# Single mutations in a nanobody directed at a HemN C-terminal domain

The target is a HemN C-terminal domain-containing protein from Crenobacter, possibly represented here by a single domain: MPYFVDTLIAGQQRPDEATRLRRQKFTLALLEALDECAVHGMPATLFINACTPYGLRPPDAERFLAELTGQGLIAACEGTLKITLAGQHQRAQLAAHLS

The starting binder is a nanobody (VHH): QVQLVESGGGLVQAGGSLRLSCAASGRTFSIYATGWFRQAPGKEREFVAAISWDGGSTYYADSVKGRFTISRDNAKNTVYLQMNSLKPEDTAVYYCAASSRRRDSPLAFLAFAYWGQGTQVTVSS

Structure prediction before any mutation:
Amino acid sequence: MPYFVDTLIAGQQRPDEATRLRRQKFTLALLEALDECAVHGMPATLFINACTPYGLRPPDAERFLAELTGQGLIAACEGTLKITLAGQHQRAQLAAHLS
Amino acid sequence: QVQLVESGGGLVQAGGSLRLSCAASGRTFSIYATGWFRQAPGKEREFVAAISWDGGSTYYADSVKGRFTISRDNAKNTVYLQMNSLKPEDTAVYYCAASSRRRDSPLAFLAFAYWGQGTQVTVSS
């Protein structure tokens, strides 16, 4: 569960390179999961509640979703998360960068 | 691939009960979670309940907590949704969906990529 614990630490003052990399990997994981959900999407409450065993508490999971929404990478419609075209582009770039 | 077939839908009076079944076949060893979703006419598909195959973790939408119970029988590769105290608002096509362990990712559990054809539930008052 190291990815989620380090994601909580990244909310602090000065994220280092290792923390930034772990956030990128977690972002990629979510965008990949949303891509696999296709037009059906992913329930936001299911994501939030399922993150606790990985060290991401509900308020932090909500903030993470809000940040990705603000970047235009995902959208929420009636509690369902969907990847955007910009999110698909970012997914491809992250997958290439982190390979 | 994974194939999912729902059964158990039908017409029921308000306050009644139904039990839905979702039988999985194919590469069932790869299933991570199975969930139920529903779609009423003119509305988007919404999450109802999910169960993990590895830990027995269950999740419910607020609208069904205390009335619906999700369970599994791994020997039969089948997931059930017991629906009690049914209301007209529960009327929908119910879909079974599954996620798989095709990749080593913490979020693969949530990637519901496999879907059944749906079963109609109609609750009359």
């Amino acid at each position: 569960m190291p990815y989620f614990v380090d994601t909580l630490i990244a909310g602090q003052q000065r994220p280092d390179e290792a923390t930034r990399l772990r956030r990128q990997k977690f972002t990629l994981a979510l965008l990949e999961a949303l891509d696999e959900c296709a037009v059906h999407g992913m329930p936001a409450t299911l994501f939030i509640n399922a993150c606790t065993p990985y060290g991401l508490r509900p308020p932090d999971a909500e903030r993470f979703l809000a940040e990705l929404t603000g970047q235009g990478l995902i959208a929420a419609c009636e509690g369902t998360l969907k990847i955007t075209l910009a999110g698909q582009h970012q997914r491809a770039q992250l997958a290439a960068h982190l390979s | 691939q994974v194939q999912l077939v729902e059964s158990g839908g039908g017409l029921v009076q308000a306050g009644g009960s139904l039990r839905l079944s979702c039988a999985a076949s194919g590469r069932t060893f790869s299933i991570y979670a199975t969930g139920w979703f529903r779609q009423a006419p003119g509305k988007e598909r919404e999450f109802v309940a999910a169960i993990s195959w590895d830990g027995g973790s269950t999740y419910y939408a607020d609208s069904v907590k205390g009335r619906f119970t999700i369970s599994r029988d791994n020997a039969k590769n089948t997931v059930y949704l017991q629906m009690n105290s049914l209301k007209p608002e529960d009327t929908a096509v119910y879909y079974c969906a599954a996620s798989s362990r095709r990749r080593d990712s913490p979020l693969a559990f949530l990637a519901f990529a496999y879907w059944g054809q749906g079963t109609q539930v109609t609750v009359s008052s």

The site is mostly helical. The target's Phe26, Ala29, Leu30, Ala33, Met42, Leu46, Phe47, Ala50 and Tyr54 form a hydrophobic surface, bordered by Glu32, Glu36, His40 and Pro43. The nanobody meets it mainly through CDR3, assisted by CDR2 and the framework. Residues are numbered sequentially along each chain, not by an antibody scheme.

All structures and binding outcomes here are computed, not measured. Each candidate carries one mutation in the binder and is compared with the parent sequence, the best design up to that point.

## 1. Phe112→His

Phe112, in CDR3, packs against the target's Leu46. Under the Phe112→His variant, interaction with the target is predicted to be strongly disfavoured. The candidate has no reliable docked position, perhaps because a smaller, polar ring is a poor partner for leucine.

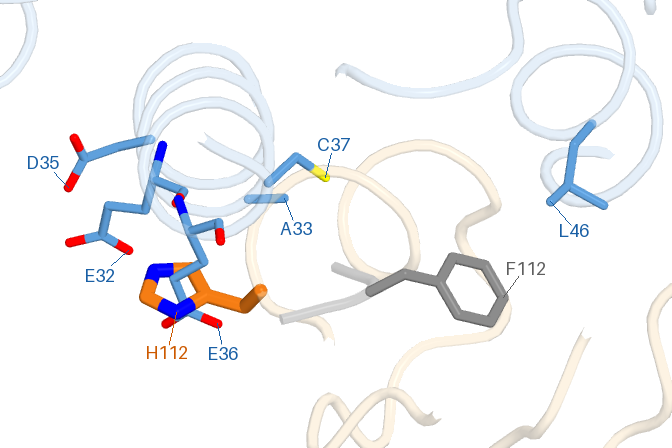
Phe112→His laid onto the parent's pose near the target's Glu36, Cys37 and Leu46, with the old side chain gray, the new one orange and target residues blue. The close-ups each come from a single predicted structure, whose polar contacts are dashed; the text follows the consensus of the predictions, so the two can differ.

## 2. Pro106→Leu

Pro106, in CDR3, rests on the target's Ala29 and Tyr54. With Pro106→Leu, modelled affinity holds steady, and the parent sequence is retained. Leucine contacts the target's Phe26 and Tyr54 and makes a backbone hydrogen bond to the latter, apparently an even exchange for the Ala29 contact.

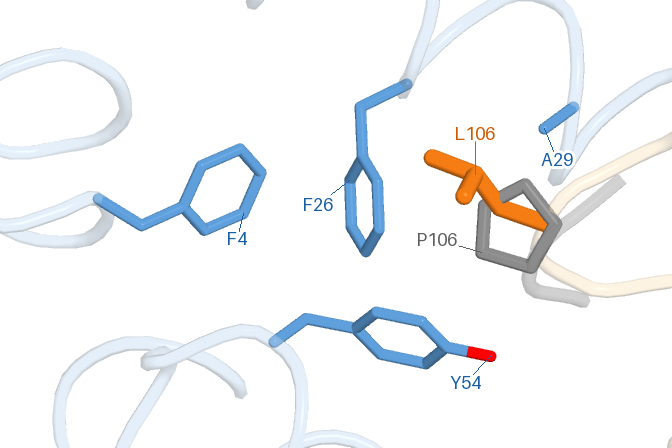
Pro106→Leu beside the target's Phe26, Ala29 and Tyr54.

## 3. Leu110→Ile

Leu110, in CDR3, sits among the target's Met42, Leu46, Phe47 and Ala50. The predicted outcome of Leu110→Ile is a large loss of binding. Of these partners, isoleucine keeps only Met42 and Ala50, and the binder's Tyr59 also leaves Leu46. New polar contacts from the binder's Ser100 and Arg101 to the target's Glu36 do not compensate. Branching nearer the backbone probably fits this hollow poorly.

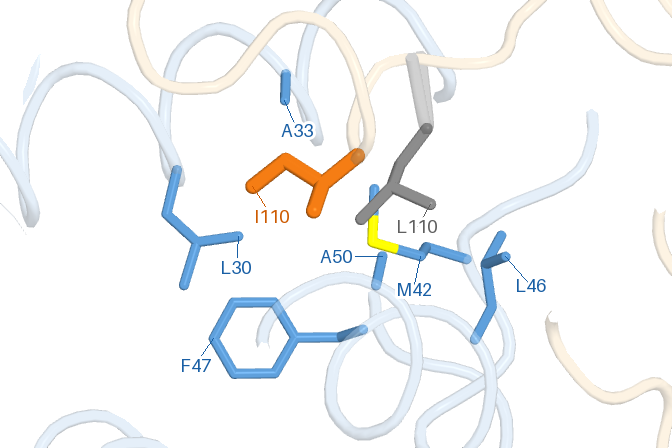
Leu110→Ile among the target's Met42, Leu46, Phe47 and Ala50.

## 4. Tyr59→Trp

Tyr59, in CDR2, lies across the target's Leu46, Asn49 and Ala50. With Tyr59→Trp in place, the binder is predicted to match the parent sequence, which stays. Tryptophan gives up Asn49 but still covers Leu46 and Ala50, suggesting that a broad aromatic face matters more than the hydroxyl.

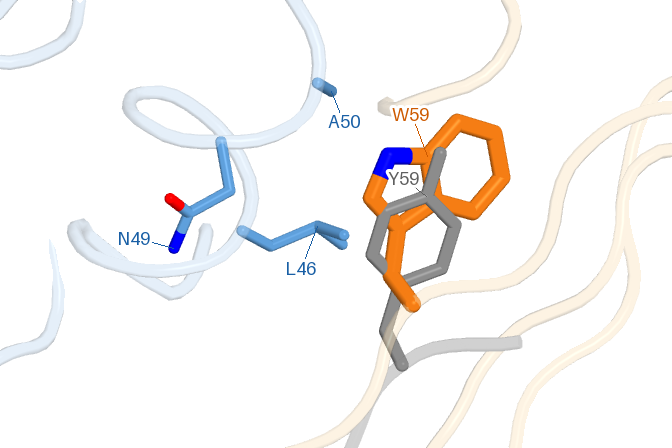
Tyr59→Trp against the target's Leu46, Asn49 and Ala50.

## 5. Phe109→Met

Phe109, in CDR3, touches the target's Ala50. Under Phe109→Met, computed binding is essentially unaffected, and the mutation is not adopted. Methionine makes no persistent target contact, so the ring's contact seems to contribute little.

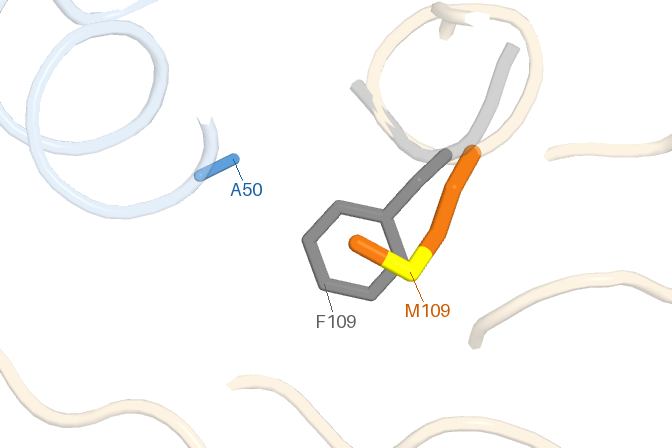
Phe109→Met near the target's Ala50.

## 6. Ala111→Pro

Ala111, in CDR3, fits against the target's Ala33 and Glu36. When Ala111→Pro is introduced, predicted affinity falls sharply. No dependable pose emerges. Proline restricts the backbone and removes its amide hydrogen, which may distort the loop where it approaches the target helix.

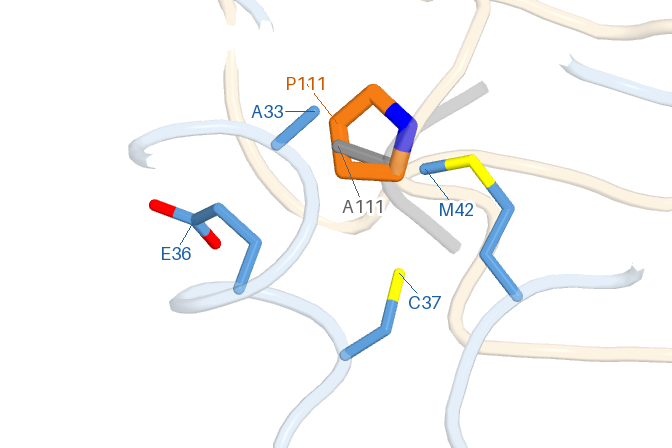
Ala111→Pro near the target's Ala33, Glu36, Cys37 and Met42.

## 7. Tyr59→Asn

The parent's Tyr59 spans the target's Leu46, Asn49 and Ala50. The computed result of Tyr59→Asn is a loss of binding. Asparagine reaches only Leu46, and the binder's Arg103 loses its salt bridges to the target's Glu32 and Glu36. A short polar side chain presumably cannot cover the surface that an aromatic ring does.

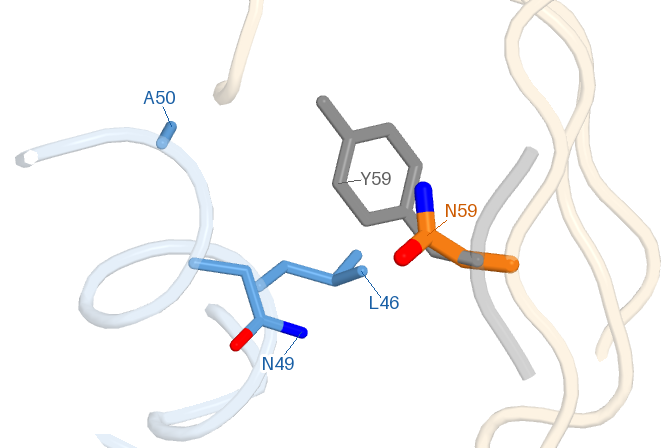
Tyr59→Asn beside the target's Leu46, Asn49 and Ala50.

## 8. Phe112→Gly

This mutation removes the CDR3 side chain that meets the target's Leu46. With Phe112→Gly, the modelled binder falls far short of the parent sequence. Its placement on the target is uncertain. Glycine offers nothing to pack with and adds flexibility, and either could unsettle the loop.

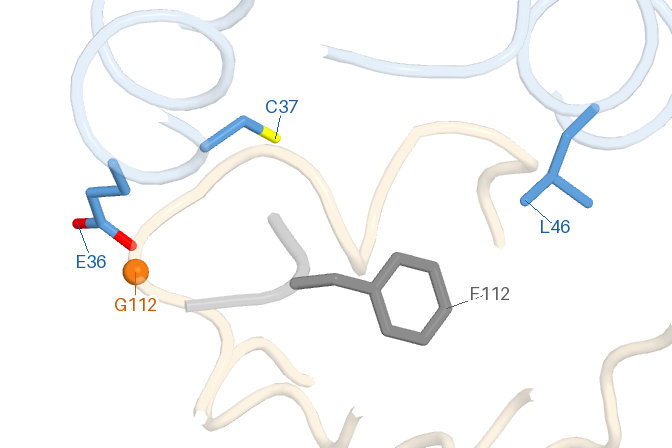
Phe112→Gly laid onto the parent's pose, near the target's Glu36, Cys37 and Leu46.

## 9. Phe112→Trp

Here a larger ring replaces the phenyl group next to the target's Leu46. Under Phe112→Trp, interaction is expected to be heavily disfavoured. Again the complex cannot be placed with confidence. Since histidine and tryptophan both fare badly, the position seems to need a particular size and shape as well as aromatic character.

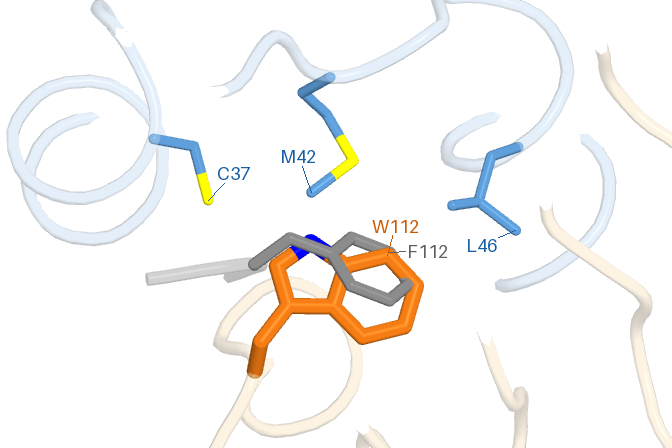
Phe112→Trp near the target's Cys37, Met42 and Leu46.

## 10. Pro106→Phe

The parent's Pro106 contacts the target's Ala29 and Tyr54. With Pro106→Phe, modelled affinity drops steeply. Phenylalanine meets the target's Phe26 and Tyr54, but the pose shifts. The binder's Arg103 leaves the target's Glu32 and Glu36, while its Ser100 and Arg101 engage Glu36. A rigid ring may be harder to accommodate here than leucine.

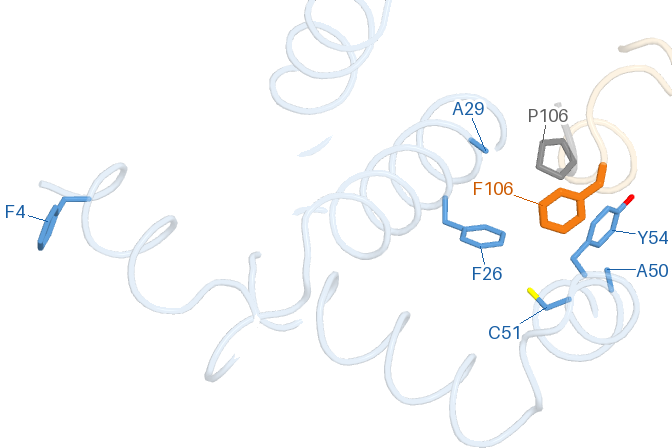
Pro106→Phe beside the target's Phe26, Ala29 and Tyr54.

## 11. Arg103→Asn

Arg103, in CDR3, forms salt bridges with the target's Glu32 and Glu36. The predicted outcome of Arg103→Asn is no real change in binding, so the parent sequence stands. Asparagine has no lasting target contact. Salt bridges at an interface's edge compete with water and may be worth little, so their loss probably does not explain the Tyr59→Asn and Pro106→Phe results.

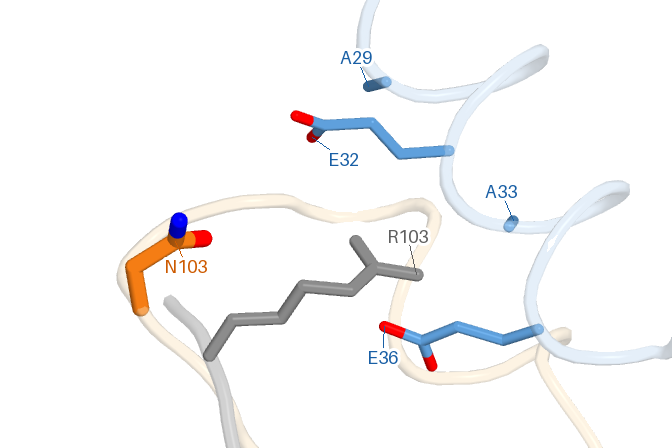
Arg103→Asn near the target's Glu32 and Glu36.

## 12. Ala113→Val

Ala113, in CDR3, only grazes the target's Glu36. With Ala113→Val in place, the binder is predicted to outbind the parent sequence, and this candidate becomes the new parent. Valine packs against Glu36, probably using its extra methyl groups to close a small gap beside the glutamate's aliphatic stem.

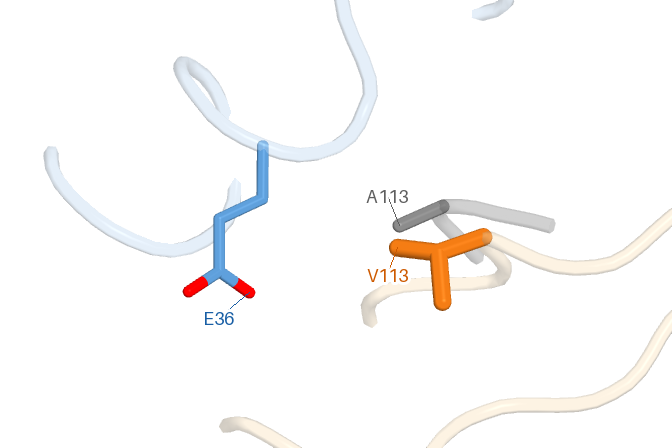
Ala113→Val against the target's Glu36.

## 13. Phe112→Leu

In the parent sequence, now carrying Val113, Phe112 still touches the target's Leu46. Under Phe112→Leu, interaction is predicted to be disfavoured. Leucine keeps that contact, and the binder's Ala111 and Val113 reach the target's Cys37, but a backbone hydrogen bond between the binder's Pro106 and the target's Tyr54 disappears. Leucine's hydrophobic bulk seems enough to preserve a pose, without reproducing phenylalanine's fit.

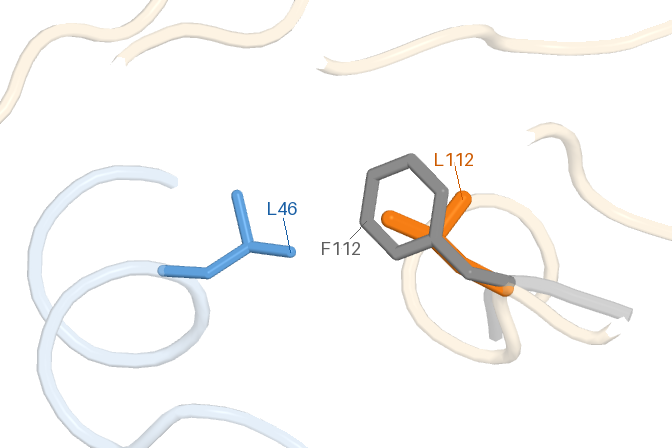
Phe112→Leu against the target's Leu46.

## 14. Pro106→Trp

In the current parent, Pro106 touches the target's Ala29 and hydrogen-bonds through its backbone to the target's Tyr54. With Pro106→Trp, computed affinity falls. Tryptophan reaches the target's Phe4, Phe26, Cys51 and Tyr54, but loses both Ala29 and the hydrogen bond. As with phenylalanine, an aromatic ring seems to fit poorly, however much surface it touches.

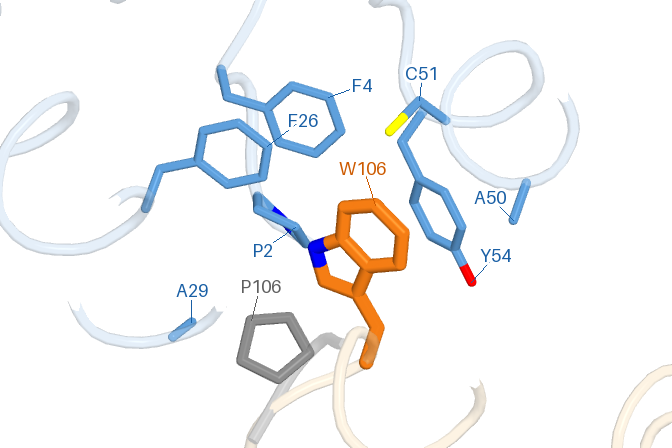
Pro106→Trp among the target's Phe4, Phe26, Cys51 and Tyr54.

## 15. Ala50→Leu

The binder's own Ala50, in CDR2, lightly brushes the target's Leu46. The modelled result of Ala50→Leu is weaker binding. Leucine packs on Leu46, and the binder's Arg45 gains a hydrogen bond to the target's His40. However, the binder's Tyr59 loses the target's Ala50, and its Pro106 loses the hydrogen bond to Tyr54. The added bulk may crowd neighbouring side chains.

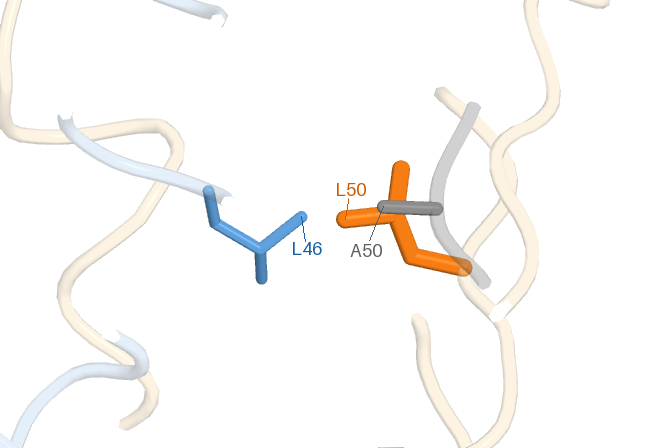
The binder's Ala50→Leu beside the target's Leu46.

## 16. Tyr59→Leu

The parent's Tyr59 covers the target's Leu46, Asn49 and Ala50. With Tyr59→Leu, the binder is expected to underperform the parent sequence by a wide margin. Leucine leaves Leu46 and lies on the target's Asn49, Ala50 and Pro53. The framework contacts also rearrange, with the binder's Phe47 losing the target's Pro43. Hydrophobicity alone seems insufficient, since only the aromatic residues tried here maintain predicted binding.

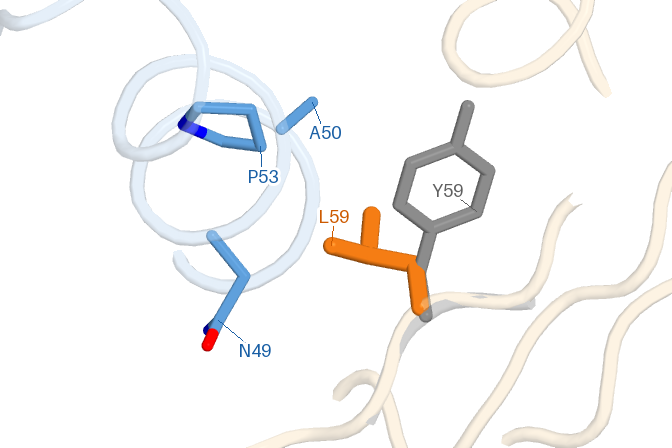
Tyr59→Leu, with the old binder laid onto the new pose, near the target's Asn49, Ala50 and Pro53.

## 17. Ile31→Asp

Ile31, in CDR1, has no consistent contact with the target. Under Ile31→Asp, interaction is predicted to be favoured, and the candidate becomes the parent sequence. Aspartate makes no steady contact either. Elsewhere, the binder's Ala50 settles on the target's Leu46, and its Ala111 and Val113 meet the target's Cys37. The effect is presumably indirect, and the contacts do not reveal its cause.

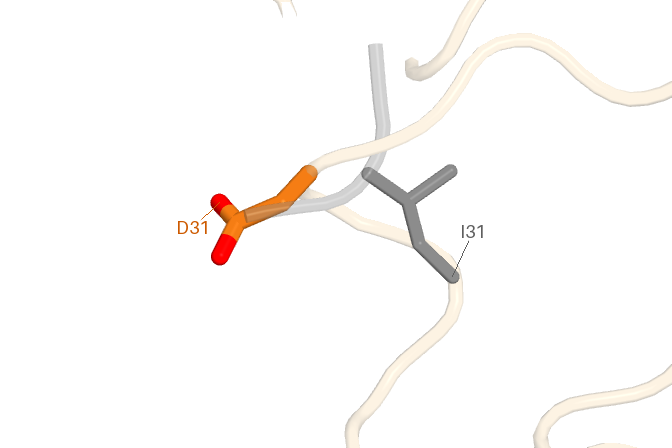
Ile31→Asp, with no target residue close enough to be drawn.

## 18. Ala50→Arg

The binder's Ala50 now packs against the target's Leu46. With Ala50→Arg, predicted affinity declines, and the parent sequence is kept. Arginine still touches Leu46, but the binder's Tyr59 trades the target's Ala50 for Thr45, and its Phe109 loses the target's Tyr54. Leucine and arginine both alter Tyr59's packing, which points to limited room at this position.

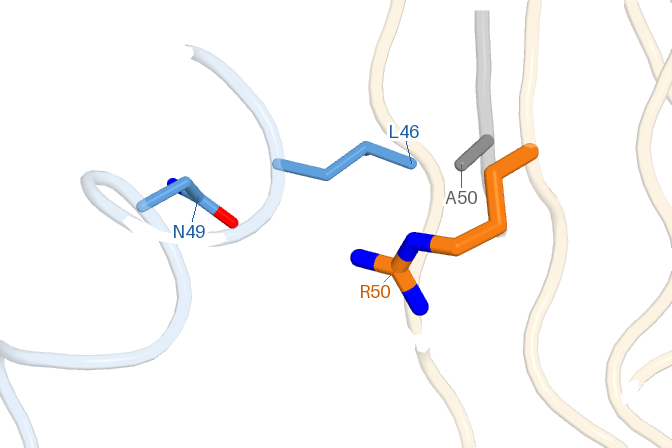
The binder's Ala50→Arg near the target's Leu46 and Asn49.

## The resulting design

The best design carries Ile31→Asp + Ala113→Val: QVQLVESGGGLVQAGGSLRLSCAASGRTFSDYATGWFRQAPGKEREFVAAISWDGGSTYYADSVKGRFTISRDNAKNTVYLQMNSLKPEDTAVYYCAASSRRRDSPLAFLAFVYWGQGTQVTVSS

Its interface is modelled with confidence, and it is predicted to bind far better than the starting nanobody.

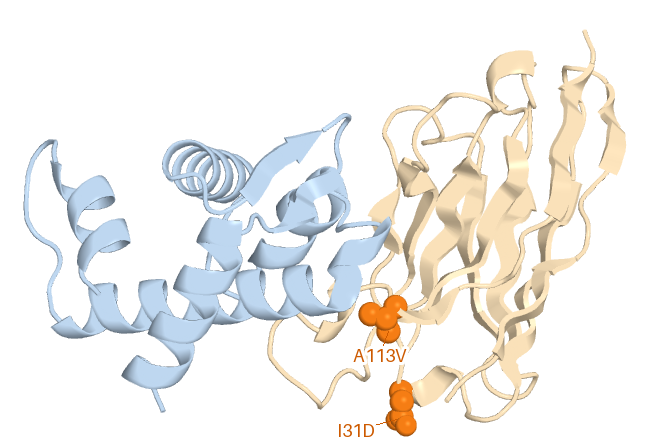
The whole final complex, with the target pale blue, the binder pale orange and the side chains that differ from the start as orange spheres.

## What the target wants from a binder

The predictions favour a closely fitted hydrophobic CDR3. The binder's Leu110 lies against the target's Met42, Leu46 and Phe47, and even isoleucine replaces it poorly. Phe112, on the target's Leu46, outranks every substitute tried. Along the target's Ala33, Glu36 and Cys37, the preferred binder residues are alanine at 111 and valine at 113. The binder's Leu107 contacts the target's Phe26, Ala29, Leu30 and Tyr54, and framework Phe37, Phe47 and Trp115 cover the target's Pro43, Leu46 and His40, although none of these positions is tested.

In CDR2, the models favour tyrosine or tryptophan at 59 and a small residue at 50, both facing the target's Leu46. Binder position 106 accepts proline or leucine, while Phe109 and Arg103 each appear replaceable. Aspartate is preferred to isoleucine at 31, for reasons that remain unclear.

The predictions argue against proline at binder position 111, aromatic rings at 106, bulk at 50, and the loss of the rings at 59 and 112. On this target, they reward the shape of the hydrophobic fit more consistently than added contacts or peripheral salt bridges.